Q: What is the target?

A: It is 2-amino-4-hydroxy-6-hydroxymethyldihydropteridine pyrophosphokinase, a folate biosynthesis enzyme, from Acidobacteriota.

Q: The target sequence is: MRVLLGLGGNQGNVAEAFAAALAALAERFPLGECSSLWRSAALGPPQPDYLNAAVLLHVDVHPLRLLAFCHHLEARAGRDRQREIHHGPRPLDLYLLLAESVVVEGPALTLPHPRLGERRFALLPAVEVAPTWRHPRLHATLEELARQLEATPQRCERLGPLPAPPTAATPRNLEQPPRR

The starting design, a 65-residue minibinder, is: KMIISYYGGSEGREVMTVEDFFKLIDSWDEEDLEMLIDFLKNKDPEFYNKNKKELEKILEEKRQQ

Computed backbone of the complex, before any changes:
Amino acid sequence: MRVLLGLGGNQGNVAEAFAAALAALAERFPLGECSSLWRSAALGPPQPDYLNAAVLLHVDVHPLRLLAFCHHLEARAGRDRQREIHHGPRPLDLYLLLAESVVVEGPALTLPHPRLGERRFALLPAVEVAPTWRHPRLHATLEELARQLEATPQRCERLGPLPAPPTAATPRNLEQPPRR
Amino acid sequence: KMIISYYGGSEGREVMTVEDFFKLIDSWDEEDLEMLIDFLKNKDPEFYNKNKKELEKILEEKRQQ
Repeated sequence: MRVLLGLGGNQGNVAEAFAAALAALAERFPLGECSSLWRSAALGPPQPDYLNAAVLLHVDVHPLRLLAFCHHLEARAGRDRQREIHHGPRPLDLYLLLAESVVVEGPALTLPHPRLGERRFALLPAVEVAPTWRHPRLHATLEELARQLEATPQRCERLGPLPAPPTAATPRNLEQPPRR
Repeated sequence: KMIISYYGGSEGREVMTVEDFFKLIDSWDEEDLEMLIDFLKNKDPEFYNKNKKELEKILEEKRQQ
């Protein structure tokens, strides 16, 4: 199945955290389209703006296996859920937004994401990747949902291209320093 | 009891019972089970605590293979 995954973060070097997460995801799941990099106003207490993105994944396993892996990647990026403030800053947030043919209802996961239709920071990257996908509960496409939120006071800005996914490597002129 | 519902195929709704959950994870390796257990502790601690002994038994069995 195809799954639309959201990425977010506002603590540390978030662009590097996204690149590392995408590289690790690509080792297990074929990547599809990636969105641009977006900046959004944070919800909750005063904190830095978030960076946001979305990516398509090809997932041939149960969604719980993907979720468990995403949770692991968040921990590797330094996320400490025991010390997090409600809606507070985080180094990486990986969240399942929508699956093409699957609805999940449970305490561990709700898919489509319960707030997808309310959040411009999730919809705008998602529309770049899968504009015509239909939300099974809201009976609208992702681009229709994004249009419904145009008047809401949720500040979101497109910044530029997301760092290249590792297995579909985009040619770059930048030298890559050795990792040791 | 943990229920995960999904729509499969053209018409289906599937509901996962606790027995279906344990059948699902029976094929998972040690690494994936460790990740799942850590995830459940955070996202469904009631299910984890209720099933802790069986989850830990399965993980120990995988470690000894």

Where is the site?

A: It centres on a helical stretch of the target from Leu64 to His72, with His62, Arg28, Arg81 and the segment from Glu100 to Ala108 nearby. All structures and changes in binding here come from computation, not measurement. Each design is built on and compared with the reference, the best design so far.

Q: What does p.Met16Ala do?

A: Predicted affinity stays about level. This binder loop position loses its contact with the target's His62, which therefore seems dispensable.

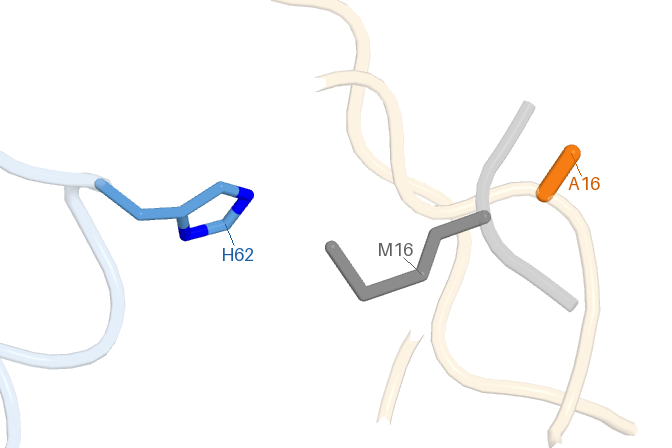
The p.Met16Ala edit beside His62, with the old side chain gray, the new one orange and target residues blue. Throughout, dashed lines are the polar contacts of just the one model drawn; the discussion ignores those that don't recur across predictions.

Q: What about p.Met2Asp, p.Asp32Ala and p.Phe39Trp together?

A: The modelled interaction gets much weaker. The binder shifts, and its loop residue 2 leaves the target's Leu64. In the binder's second helix, Ala32 cannot make the aspartate's salt bridges to target Arg28 and Arg65, and Trp39 loses target Ala68. Any of these could contribute.

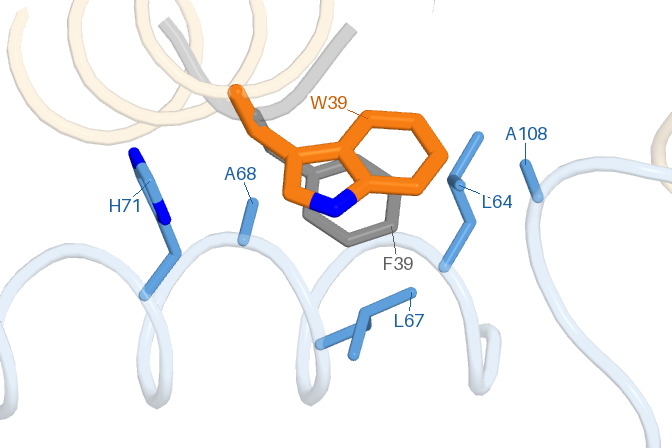
The p.Phe39Trp edit with target Leu64, Leu67, Ala68, His71 and Ala108.

Q: And p.Ile4Met, p.Met16Gln and p.Phe21Leu?

A: This design performs much like the reference in silico. In a shifted pose, binder Met4 reaches beyond the target's Leu64 to His62, Val104 and Leu109, and its loop gains backbone hydrogen bonds. But binder Gln16 loses target His62, and Leu21, in the first helix, only grazes target Leu64. Gains and losses may cancel.

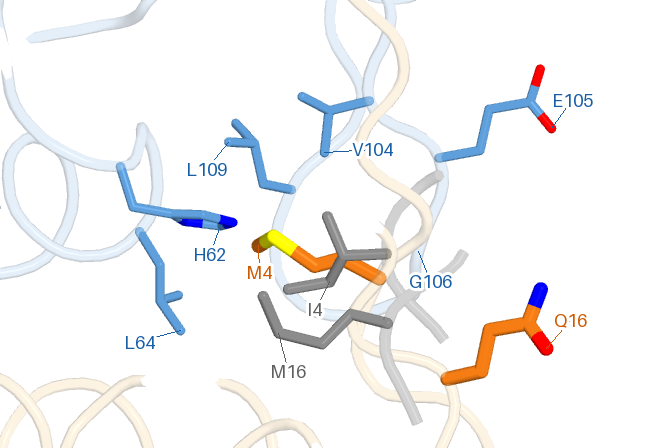
The p.Ile4Met and p.Met16Gln edits near target His62, Leu64, Val104 and Leu109.

Q: How do p.Tyr7Leu, p.Met35Gly and p.Phe39Trp fare?

A: Predicted binding hardly changes. The pose moves, and binder Leu7 makes only faint contact. Binder Gly35 gives up methionine's packing against the target's Ala68, Phe69 and His72. Binder Trp39 loses target Ala68 but reaches Arg81 and hydrogen-bonds to the Ala108 backbone, while binder Trp28 takes up the Ala68 contact, perhaps compensating.

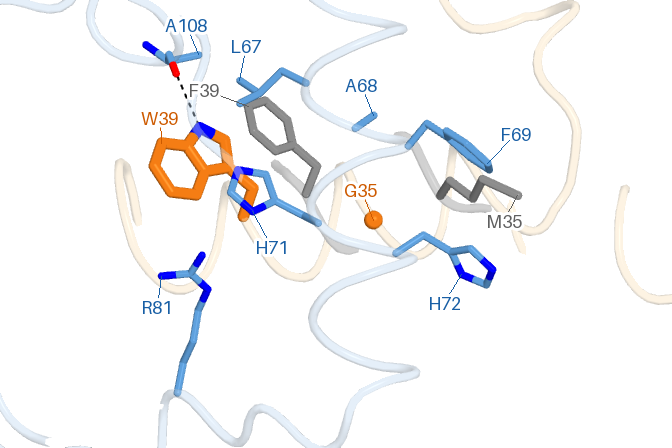
The p.Phe39Trp and p.Met35Gly edits near target Ala68, Phe69, His71, His72 and Ala108.

Q: What happens with p.Phe39Tyr alone?

A: It is a poorer predicted binder. Binder Phe39 lies against the target's Leu67, Ala68, His71 and Ala108. Tyrosine adds a hydrogen bond to that Ala108's backbone but loses Ala68. Tryptophan does likewise in a design with level predicted affinity, so this trade is at most a partial explanation.

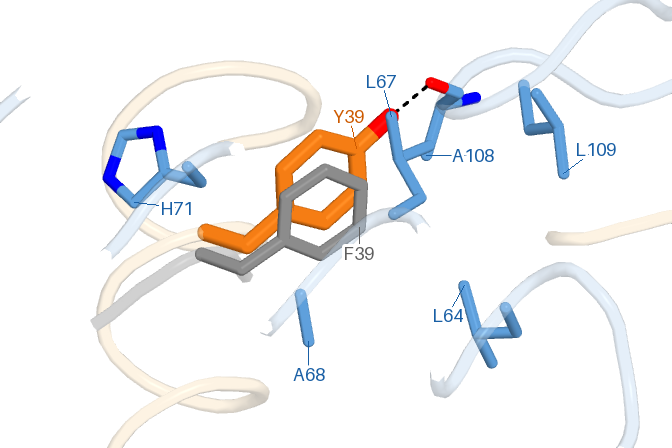
The p.Phe39Tyr edit among target Leu64, Leu67, Ala68, His71, Ala108 and Leu109.

Q: Does p.Tyr6Phe matter?

A: Predicted affinity is essentially unchanged. Binder Tyr6 has no lasting target contact, and phenylalanine settles against the target's Val102 and Val104 without evident benefit.

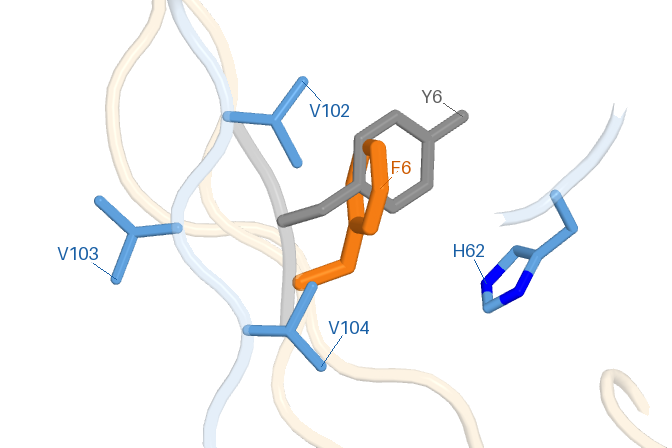
The p.Tyr6Phe edit with target His62, Val102, Val103 and Val104.

Q: What does p.Asn42Asp do?

A: Predicted affinity increases, and this design becomes the reference. Asn42, in the binder's second helix, rests against the target's His71 and Arg81, whereas aspartate hydrogen-bonds to that histidine. A carboxylate is a good acceptor, and its charge plausibly suits the nearby arginine.

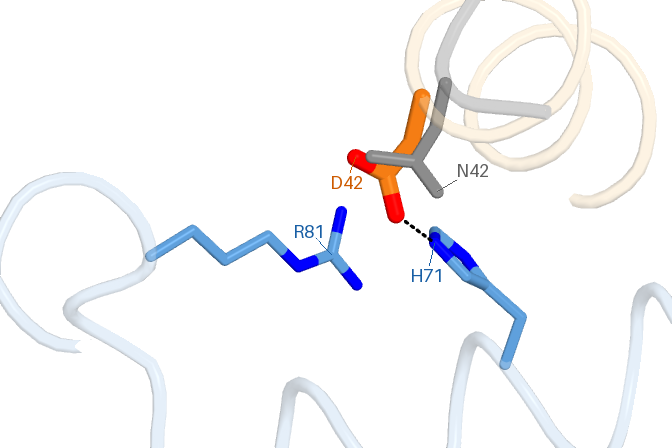
The p.Asn42Asp edit with target His71 and Arg81.

Q: How about p.Tyr6Gln, p.Phe21Met and p.Leu36Asp?

A: The design underperforms heavily in silico. No reliable placement emerges, so its contacts are unknown. In the reference, binder Tyr6 skims the target, while Phe21 and Leu36 meet target Leu64 and Ala68, respectively. A charge at 36 may suit that nonpolar surface poorly, though its effect is not isolated.

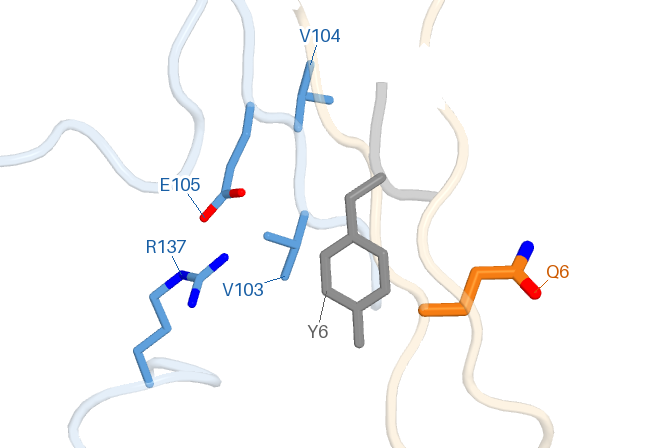
The p.Tyr6Gln edit, with the variant laid onto the reference's pose, near target Val103, Val104, Glu105 and Arg137.

Q: And p.Leu24Phe, p.Asp32Glu and p.Arg63Tyr?

A: Predicted affinity decreases sharply. Binder Phe24 keeps the target's His62, and binder position 63 stays off the interface. The longer Glu32 retains the salt bridge to target Arg65 but loses Arg28, and binder Leu36 leaves target Ala68. Reach may matter at 32 as well as charge, but the other edits could share responsibility.

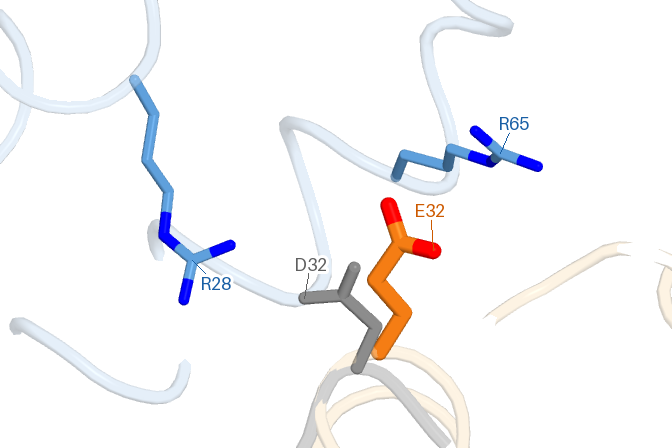
The p.Asp32Glu edit with target Arg28 and Arg65.

Q: What comes of p.Ile4Leu?

A: It is predicted to impair binding. Either side chain only brushes the target, around Glu105, while binder Leu36 moves from target Ala68 to Leu64. These contacts offer no clear cause.

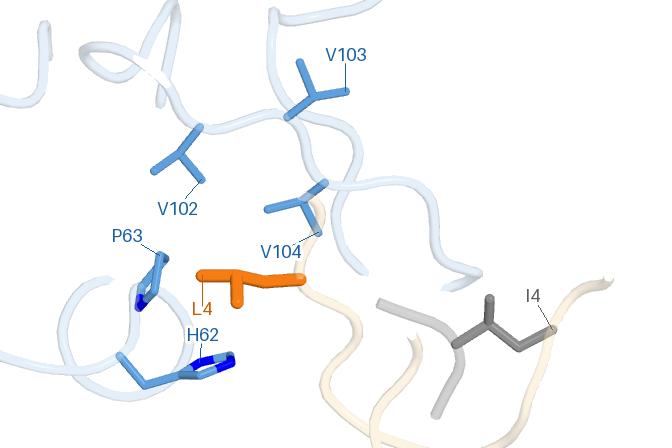
The p.Ile4Leu edit, with the old binder laid onto the new pose, near target His62, Pro63, Val102, Val103 and Val104.

Q: What about p.Tyr7Gly, p.Glu34Thr and p.Phe39Ile?

A: This is a far poorer predicted binder. Binder Ile39 keeps phenylalanine's partners, and position 34 stays out of contact. Binder Gly7 loses the backbone hydrogen bond to the target's Val103, and the pose shifts, dropping binder Glu31's salt bridge to target Arg28 and Met35's contact with target Phe69. Glycine's flexibility or isoleucine's branching near the backbone might be responsible.

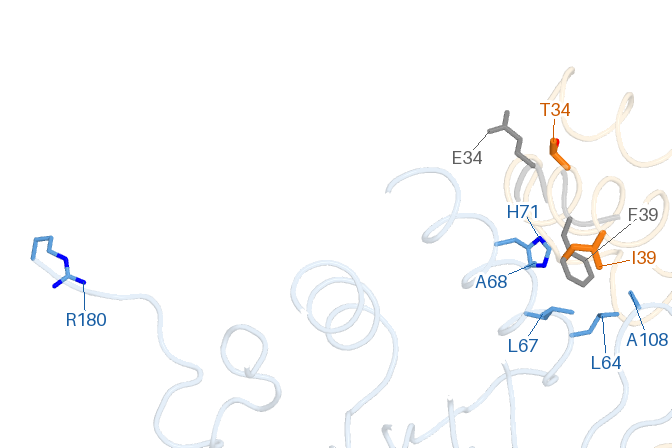
The p.Phe39Ile and p.Glu34Thr edits with target Leu64, Leu67, Ala68, His71, Ala108 and Arg180.

Q: How does p.Tyr6Ile compare?

A: The modelled interaction is about as strong as before. Binder Tyr6 touches target residues 103 to 105 only lightly, so isoleucine, with no persistent contact, seems to forfeit little.

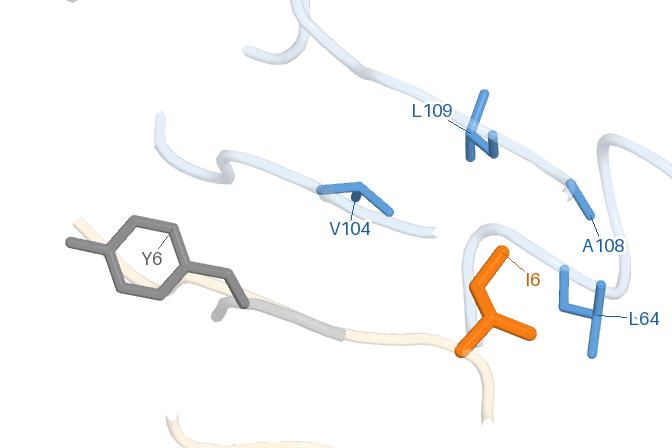
The p.Tyr6Ile edit, with the old binder laid onto the new pose, near target Leu64, Val104, Ala108 and Leu109.

Q: And p.Glu34Gln?

A: Predicted affinity holds steady. Neither side chain at this position in the binder's second helix engages the target consistently, so its charge appears unimportant.

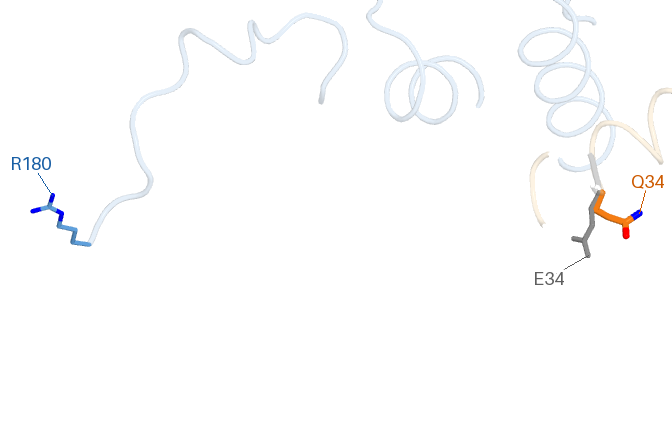
The p.Glu34Gln edit with target Arg180.

Q: What do p.Ile4Leu, p.Phe39Leu and p.Glu54Lys do together?

A: The design outperforms the reference in silico and replaces it. Binder Leu39 keeps the target's Leu67, Ala68, His71 and Ala108 with a smaller nonpolar side chain. Binder Leu4 stays marginal, and Lys54, in the third helix, makes no regular contact. The binder repositions, bringing Tyr7 to target Pro136, Phe21 to Pro107 and Leu36 from Ala68 to Leu64, though Glu31 loses target Arg28. No edit can be credited individually, and p.Ile4Leu alone lowers predicted affinity.

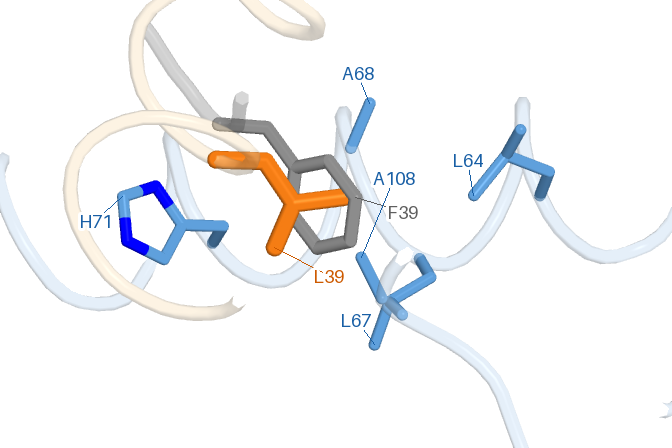
The p.Phe39Leu edit among target Leu64, Leu67, Ala68, His71 and Ala108.

Q: What does p.Leu24Gly do?

A: The modelled interaction gets weaker. Leu24, in the binder's first helix, leans on the target's His62, and glycine loses that contact. The pose changes, and binder Tyr7, Phe21 and Trp28 lose target Pro136, Pro107 and Leu64, respectively. Leucine probably supports both the interface and its own helix, which glycine tends to loosen.

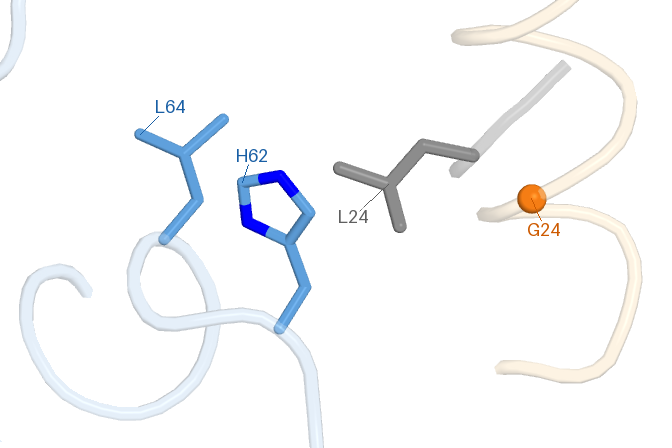
The p.Leu24Gly edit with target His62 and Leu64.

Q: Which design is best overall?

A: The one carrying p.Ile4Leu, p.Phe39Leu, p.Asn42Asp and p.Glu54Lys. It is a better predicted binder than the start, with a confidently modelled interface.

Its sequence is: KMILSYYGGSEGREVMTVEDFFKLIDSWDEEDLEMLIDLLKDKDPEFYNKNKKKLEKILEEKRQQ

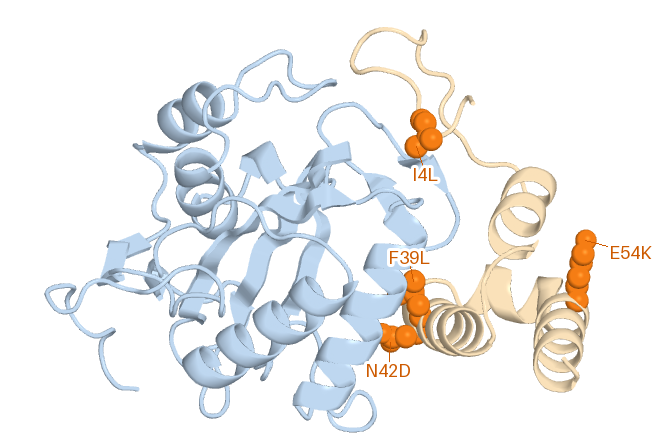
The whole final complex, with the target pale blue, the binder pale orange and side chains that differ from the start as orange spheres.

Q: What does this target want from a binder?

A: The predictions favor a nonpolar face with acidic residues at its edges. Binder Phe21, Trp28 and Leu36 cover the target's Leu64, Leu24 meets target His62, and Met35 and Leu39 cover the surface around target Ala68. Binder Asp32 bridges target Arg28 and Arg65. Binder Asp42, the one isolated gain, hydrogen-bonds to target His71 and, in the final model, forms a salt bridge with Arg81.

They favor leucine or phenylalanine at binder position 39 and tolerate the single edits tried at 6, 16 and 34. They argue against Gly24, Tyr39 and Leu4 on its own. Replacing Asp32 or introducing Asp36 or Ile39 also looks risky, though that evidence comes only from combined edits.